The target was a BrnT family toxin, the toxic component of a bacterial toxin–antitoxin pair.

Target sequence: MKIKRFDWDNTNIEHIARHNVTPDEAEEAFIDALFRKGRDRRLLVYGVTDAGRYLLVVVILKPDGVARVITARDMSRSERRYYLREKGVW

The site comprised an arginine-rich helix (R77, R80, R81, L84, R85, K87), the C-terminal tail that follows it (G88, V89, W90), and a neighbouring patch formed by I31, D32, V48, T49, D50, G52 and Y54. The binder was an antibody Fv.

Starting sequences: VH: EVQLVQSGAEVKKPGSSVKVSCKASGGTFSEDARSWVRQAPGQGLEWMGGIILQYEIINYAQKFQGRVTITADESTSTAYMELSSLRSEDTAVYYCARREFSLGAFTSWGQGTLVTVSS VL: NFMLTQPHSVSESPGKTVTISCTRSSGSIESNFIYWYQQRPGSAPTTVIYRNTNRFSGVPDRFSGSIDSSSNSASLTISGLKTEDEADYYCQSKDTSLSASVFGGGTKLTVL

A model of the two together, with the target as the first chain:
Amino acid sequence: MKIKRFDWDNTNIEHIARHNVTPDEAEEAFIDALFRKGRDRRLLVYGVTDAGRYLLVVVILKPDGVARVITARDMSRSERRYYLREKGVW
Amino acid sequence: EVQLVQSGAEVKKPGSSVKVSCKASGGTFSEDARSWVRQAPGQGLEWMGGIILQYEIINYAQKFQGRVTITADESTSTAYMELSSLRSEDTAVYYCARREFSLGAFTSWGQGTLVTVSS
Amino acid sequence: NFMLTQPHSVSESPGKTVTISCTRSSGSIESNFIYWYQQRPGSAPTTVIYRNTNRFSGVPDRFSGSIDSSSNSASLTISGLKTEDEADYYCQSKDTSLSASVFGGGTKLTVL
Repeated sequence: MKIKRFDWDNTNIEHIARHNVTPDEAEEAFIDALFRKGRDRRLLVYGVTDAGRYLLVVVILKPDGVARVITARDMSRSERRYYLREKGVW
Repeated sequence: EVQLVQSGAEVKKPGSSVKVSCKASGGTFSEDARSWVRQAPGQGLEWMGGIILQYEIINYAQKFQGRVTITADESTSTAYMELSSLRSEDTAVYYCARREFSLGAFTSWGQGTLVTVSS
Repeated sequence: NFMLTQPHSVSESPGKTVTISCTRSSGSIESNFIYWYQQRPGSAPTTVIYRNTNRFSGVPDRFSGSIDSSSNSASLTISGLKTEDEADYYCQSKDTSLSASVFGGGTKLTVL
């Protein structure tokens, strides 16, 4: 999966701020991510930030490699286990 | 900042087993990946397997499946690697290492444990 | 599954530049990140480059990593070569199909 740019505005920036997530952190989660399809053209992005924070980021993919962030939050324990099992000790 | 200290060198006979320990200081032991990598004399690095204790995740390289057992004890912050049915080609330095997931790299390594298998 | 192939040895004079290659045998070099480790004689490895191009903390900026998709390889470049750079260098990646780490065969760097 290759994202060329992110579609940010005040609406989605303020929404993820409710989870204490910044746009920079949400974008960092894509660097070494697991991707899973969600409903209604959504993509679930499981990733770790540069500071070691485990995030789930939900985006809608637009044409031309544009991702619009719908929400971003910390992973639950079960989501972290899923991520680590798939990204592995290997 | 994470320091890994391994048990001392061992001399073993073929057919026996060895159990190497790796004590960690710093970091969050149960959340970290503890990996084992060996290096035969004059050879390269070979990954053997690893554990993340908190999530009960254990994975072994296929070459060692059935001979290697990796465990950890949170109360002592110590990981263990046991290799059974030893052969002369198992003579190597055995390293433990910590994989730091934010970087994806093995960022901390133990000093290594020489295991010599000879009759 | 795949192998990572490195030259067995390279040598160069102090002050010069050396490049160590790491070629992936099957599948794309871009499929997984490439990491680089330095191992001095008698010592454990230390991290040099993570995620293809990023220098680990404390690594001088004369070390750099790169990816070349056309040759399906990664490279570690050391400029301004110093005698303290004499070591073995290993590339490493993940093999997702085997759920395993794969190390290159290692390259002995001699500084003459």

Heavy- and light-chain residues carry the prefixes H: and L:, target residues carry none, and numbering is sequential along each chain. All structures and changes in binding were computed predictions, not laboratory measurements. Each variant was built on and compared with the best design so far, termed the reference.

In the starting design, CDR-H2 lay along the helix and CDR-H3 reached D50, L84 and W90. CDR-L3 and framework residue H:W47 gathered around the tail, while CDR-L1 and CDR-L2 met the patch at I31 and D32.

H:A33P, in CDR-H1, ranked about level with the starting design, which remained the reference. The alanine had only grazed V89, whereas the proline rested against W90, and H:N59 gained a hydrogen bond to that tryptophan. The added contact brought no clear predicted benefit.

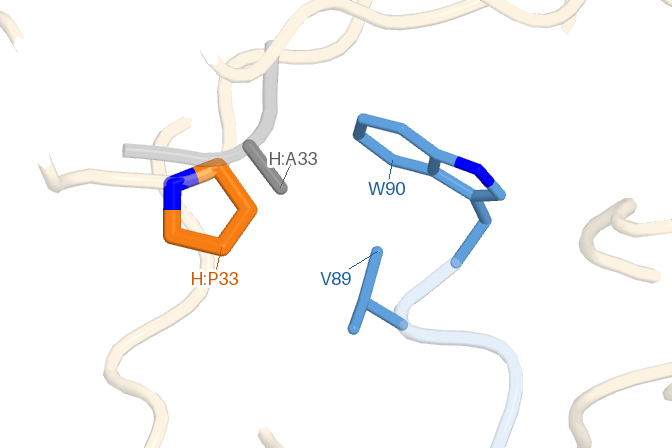
H:A33P is shown with V89 and W90, with the old side chain in gray, the new one in orange and target residues in blue. The close-ups each come from a single predicted structure, whose polar contacts are dashed; a bond that most other predictions lack is treated as absent in the text.

H:F101V, in CDR-H3, ranked better and became the reference. The phenylalanine had packed against L84; the valine kept that contact and also reached Y54. Nearby, H:I52 gained contact with G88 and H:I57 with V89, suggesting that a smaller hydrophobic side chain let the heavy chain settle more closely against the tail.

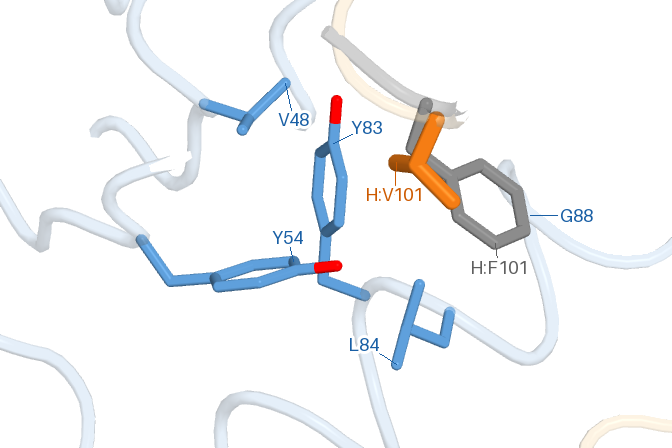
H:F101V is shown with target residues V48, Y54, Y83, L84 and G88.

H:I57R, in CDR-H2, was predicted to be severely damaging. The isoleucine had lain across R81, L84, R85 and V89, and the variant could not be placed reliably on the target. A positive charge would plausibly suit neither the hydrophobic residues there nor the flanking arginines.

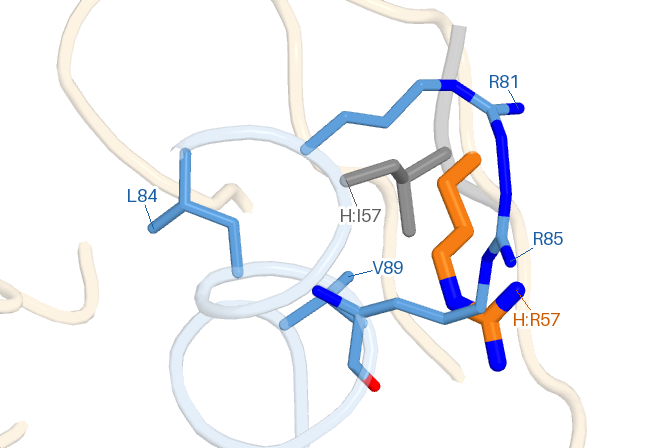
H:I57R is overlaid on the reference pose beside R81, L84, R85 and V89.

With L:R51L, in CDR-L2, predicted binding was much weaker. The arginine had packed against I31, but the leucine found no consistent partner. Contact between L:F33 and I31 also disappeared, as did some CDR-H2 packing on the tail. Leucine may have lacked the reach needed here, despite being chemically compatible with I31.

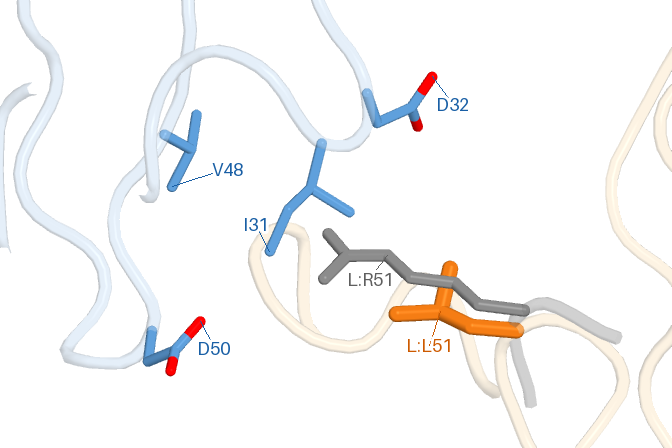
L:R51L is shown with target residues I31, D32, V48 and D50.

The CDR-L1 mutation L:F33N ranked far worse. The aromatic ring had covered I31 and D32, which the smaller, polar asparagine only brushed. A new salt bridge between L:R51 and D50 apparently could not make up for the lost packing.

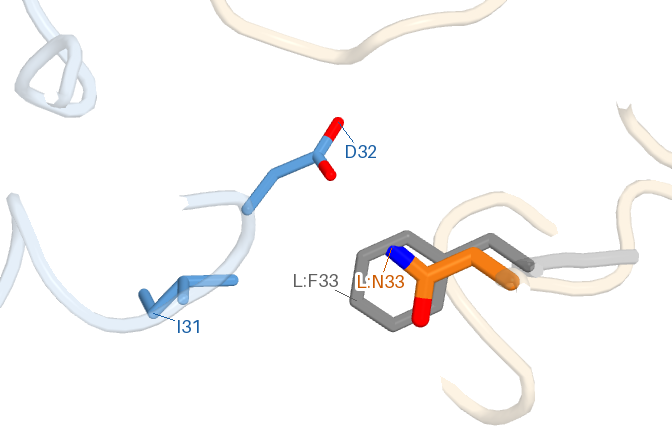
L:F33N is shown with target residues I31 and D32.

L:S101Y, in CDR-L3, gave much weaker predicted binding. The serine had hydrogen-bonded to the W90 backbone; the tyrosine instead packed against V89 and bonded to its backbone. The pose shifted, H:W47 moved from W90 to V89, and H:I52 lost G88 and V89. The bulky ring probably left too little room for the tail in its original position.

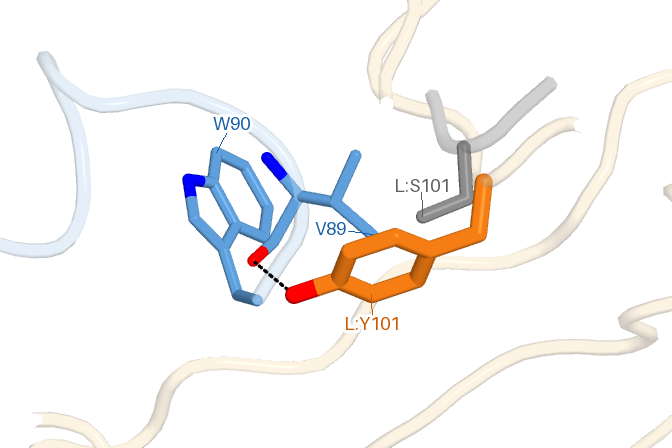
L:S101Y is shown with target residues V89 and W90.

L:F33R was predicted to be strongly damaging. The arginine kept contact with I31, gave up D32, hydrogen-bonded to the backbones of E28 and V48, and formed a salt bridge with D50. The binder shifted, bringing L:K94 into a salt bridge with D32 but separating H:I52 from L84 and G88, and H:Y55 from R80. The new polar contacts seemed to come at the expense of more valuable CDR-H2 packing.

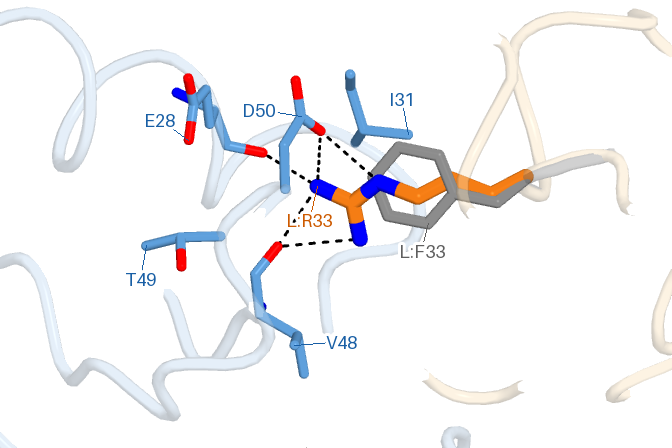
L:F33R is shown with E28, I31, V48, T49 and D50, with the reference binder overlaid on the variant's pose.

H:I51M, in CDR-H2, left the ranking essentially unchanged and was not retained. Both side chains made only marginal contact with V89. Changes elsewhere may have offset one another: H:E31 gained a salt bridge with R80, for example, while H:Y55 lost its packing on that arginine and H:Q54 its hydrogen bond to R77.

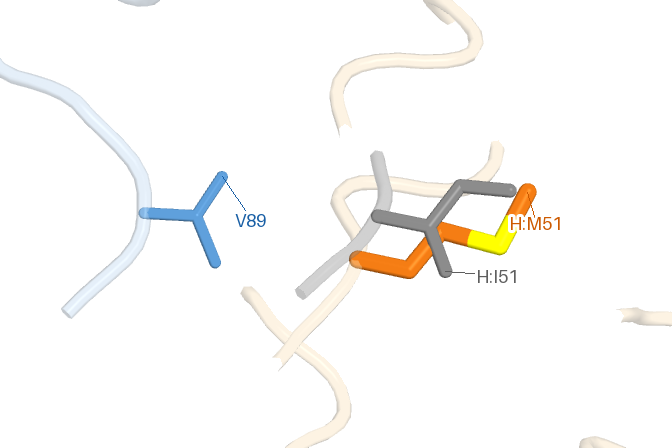
H:I51M is shown with target residue V89.

L:D95P, in CDR-L3, ranked worse. The aspartate had merely skimmed W90, and the proline made no steady contact. Around the tail, H:I52 and H:I57 lost V89, although H:I57 gained W90 and H:R99 gained V89. With so little direct contact at stake, the cost may have come from proline's restriction of the loop backbone.

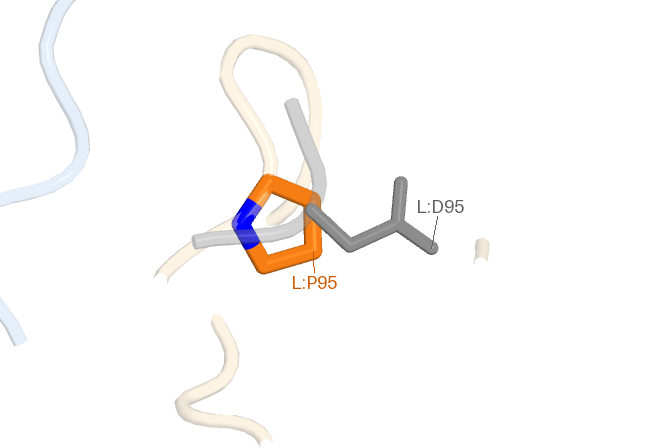
L:D95P is shown with no target residue near enough to be drawn.

Predicted binding was far weaker with H:G50Q, in CDR-H2. The glycine had been at the very edge of contact with V89, and the variant yielded no dependable binding pose. There was probably no space for a glutamine side chain so near the tail.

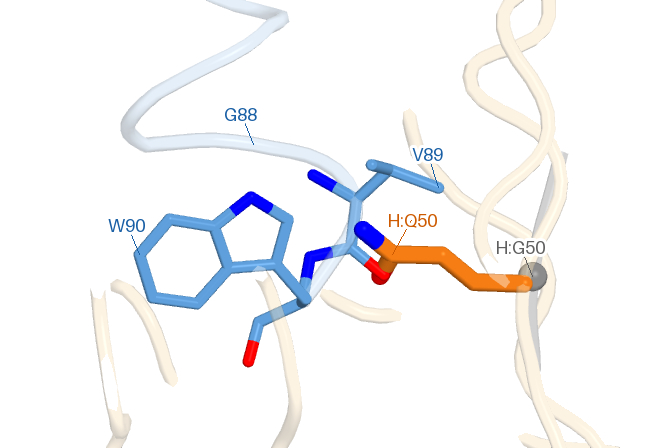
H:G50Q is overlaid on the reference pose beside G88, V89 and W90.

H:Q54K, in CDR-H2, was predicted to be advantageous, and the reference became H:Q54K + H:F101V. The glutamine had hydrogen-bonded to R77 through its backbone, whereas the lysine placed a positive charge near R77 and R80, which is normally unfavorable. Elsewhere, H:E31 gained a salt bridge with R80 and packing on L84, and H:A33 met V89, while H:Y55 lost packing on R80 and L:T96 on W90. The lysine's own contacts did not explain the improvement.

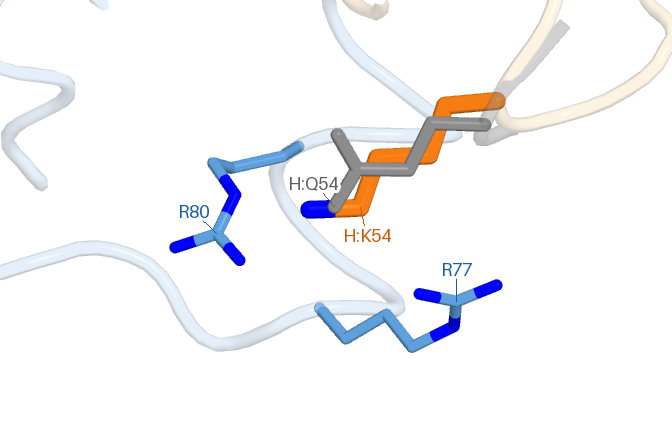
H:Q54K is shown with target residues R77 and R80.

H:R99L, in CDR-H3, gave stronger predicted binding and was added to the reference. The arginine had packed against W90 and hydrogen-bonded to its backbone; the leucine gave up that bond and packed against both V89 and W90. H:A33, H:S35 and H:I52 also closed around W90, while H:E31 let go of R80 and L84. Replacing a long, charged side chain with a compact hydrophobic one likely made a better pocket for the tryptophan.

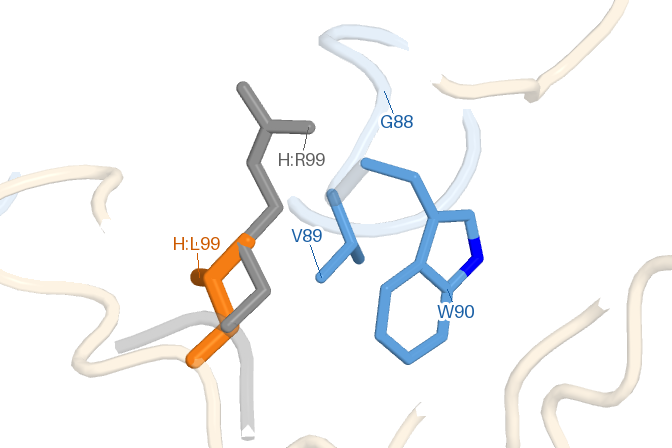
H:R99L is shown with target residues G88, V89 and W90.

The CDR-L3 variant L:K94I ranked worse than this reference. The lysine had lain against V89 and W90 and hydrogen-bonded to the V89 backbone. The isoleucine touched G88 and V89 but lost both that bond and W90, and the contact of H:S35 and hydrogen bond of H:N59 with W90 also disappeared. This position appeared to need a polar tip as well as an aliphatic stem.

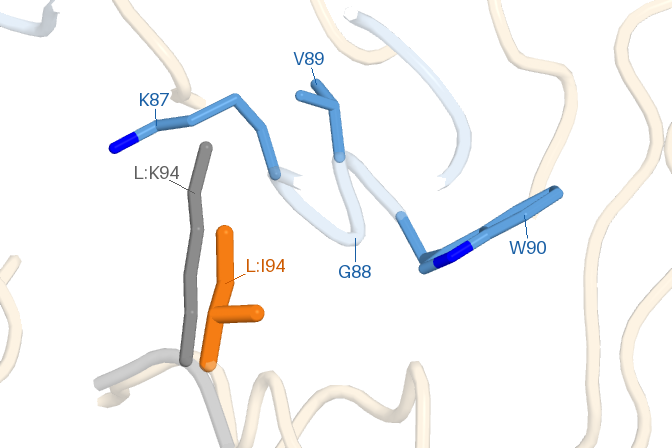
L:K94I is shown with target residues K87, G88, V89 and W90.

H:K54Y was predicted to be tolerated, ranking about the same, and the reference kept its lysine. The tyrosine preserved the backbone hydrogen bond to R77 that the lysine made in this reference, added packing on R77 and removed the like charge near R80, while H:I52 lost L84. A positive charge therefore seemed unnecessary at this position.

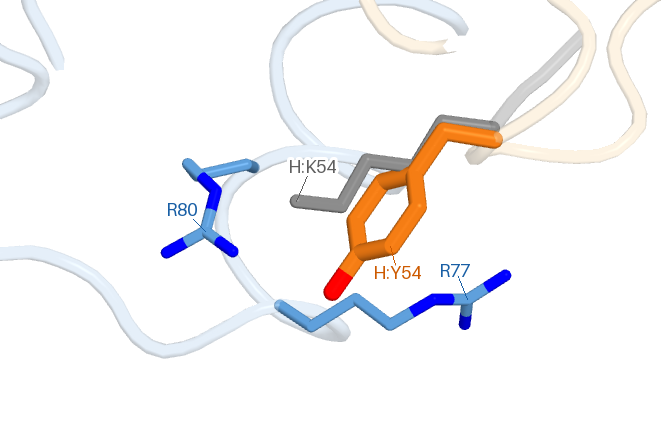
H:K54Y is shown with target residues R77 and R80.

H:I52V, in CDR-H2, made little difference to predicted binding and was not carried forward. The isoleucine had spanned L84, V89 and W90, but the shorter valine reached only W90. Meanwhile, L:K94 moved its hydrogen bond from the backbone of V89 to that of G88. Hydrophobic contact with W90 may have been sufficient here.

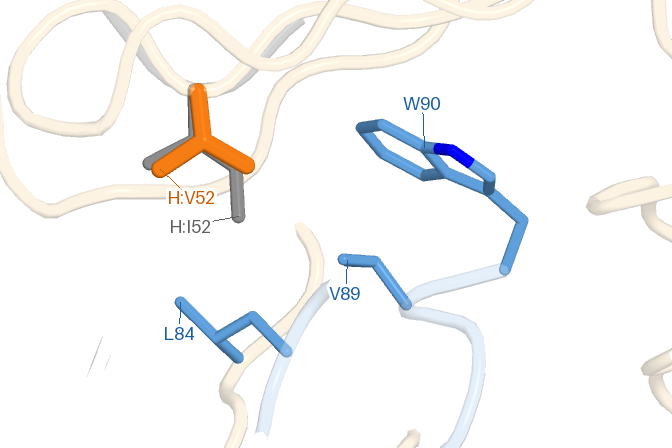
H:I52V is shown with target residues L84, V89 and W90.

H:Y55W, in CDR-H2, was predicted to be damaging. The tyrosine had packed along R77, R80, R81 and L84, hydrogen-bonding to R80 and, through its own backbone, to R81. The tryptophan retained only packing on R77 and R81, and the hydrogen bonds from H:K54 to R77 and from L:Q92 to W90 were lost. The larger ring, which lacks a hydroxyl, presumably fitted the helix face less well.

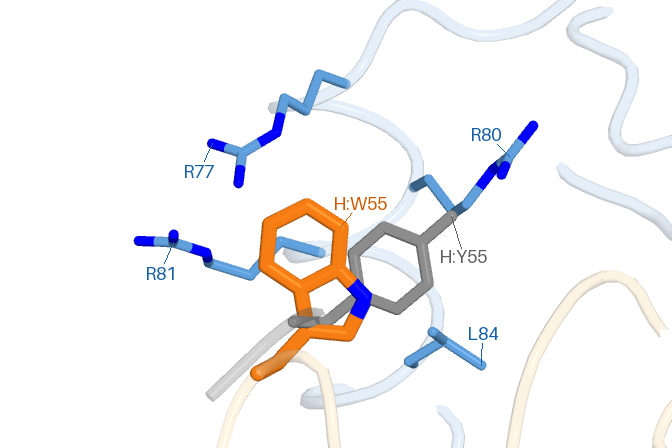
H:Y55W is shown with target residues R77, R80, R81 and L84.

The best design overall was H:Q54K + H:R99L + H:F101V. It ranked far better than the starting design, and its interface was predicted with confidence.

Final sequences: VH: EVQLVQSGAEVKKPGSSVKVSCKASGGTFSEDARSWVRQAPGQGLEWMGGIILKYEIINYAQKFQGRVTITADESTSTAYMELSSLRSEDTAVYYCARLEVSLGAFTSWGQGTLVTVSS VL: NFMLTQPHSVSESPGKTVTISCTRSSGSIESNFIYWYQQRPGSAPTTVIYRNTNRFSGVPDRFSGSIDSSSNSASLTISGLKTEDEADYYCQSKDTSLSASVFGGGTKLTVL

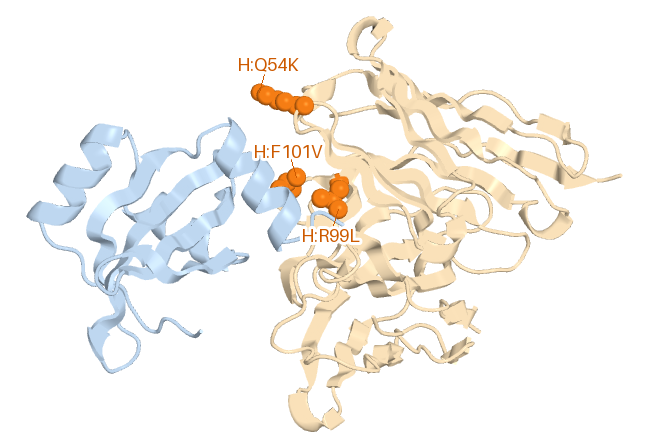
The final complex is shown with the target in pale blue, the binder in pale orange and the side chains of H:Q54K + H:R99L + H:F101V as orange spheres.

Taken together, the predictions favored a binder that enclosed the target's tail with hydrophobic side chains while hydrogen-bonding to its backbone. Leucine was preferred to arginine at H:99, where it surrounded W90 together with H:A33, H:S35, H:W47, H:I52 and H:N59. The bonds to the tail backbone came from L:Q92, the long L:K94 and the small L:S101.

Along the helix, the predictions favored tyrosine at H:55, a hydrophobic residue at H:57 and valine over phenylalanine at H:101, all in contact with L84. Lysine or tyrosine served at H:54, and isoleucine or valine at H:52. At the I31 and D32 patch, the aromatic L:F33 and the long L:R51 outranked the replacements tried.

The changes to avoid, according to the predictions, were added bulk at H:50, H:55 or L:101, arginine at H:57, proline at L:95, polar or charged replacements for L:F33, and shorter aliphatic residues at L:51 or L:94. New salt bridges and hydrogen bonds did not rescue variants that gave up packing at the patch or shifted the pose.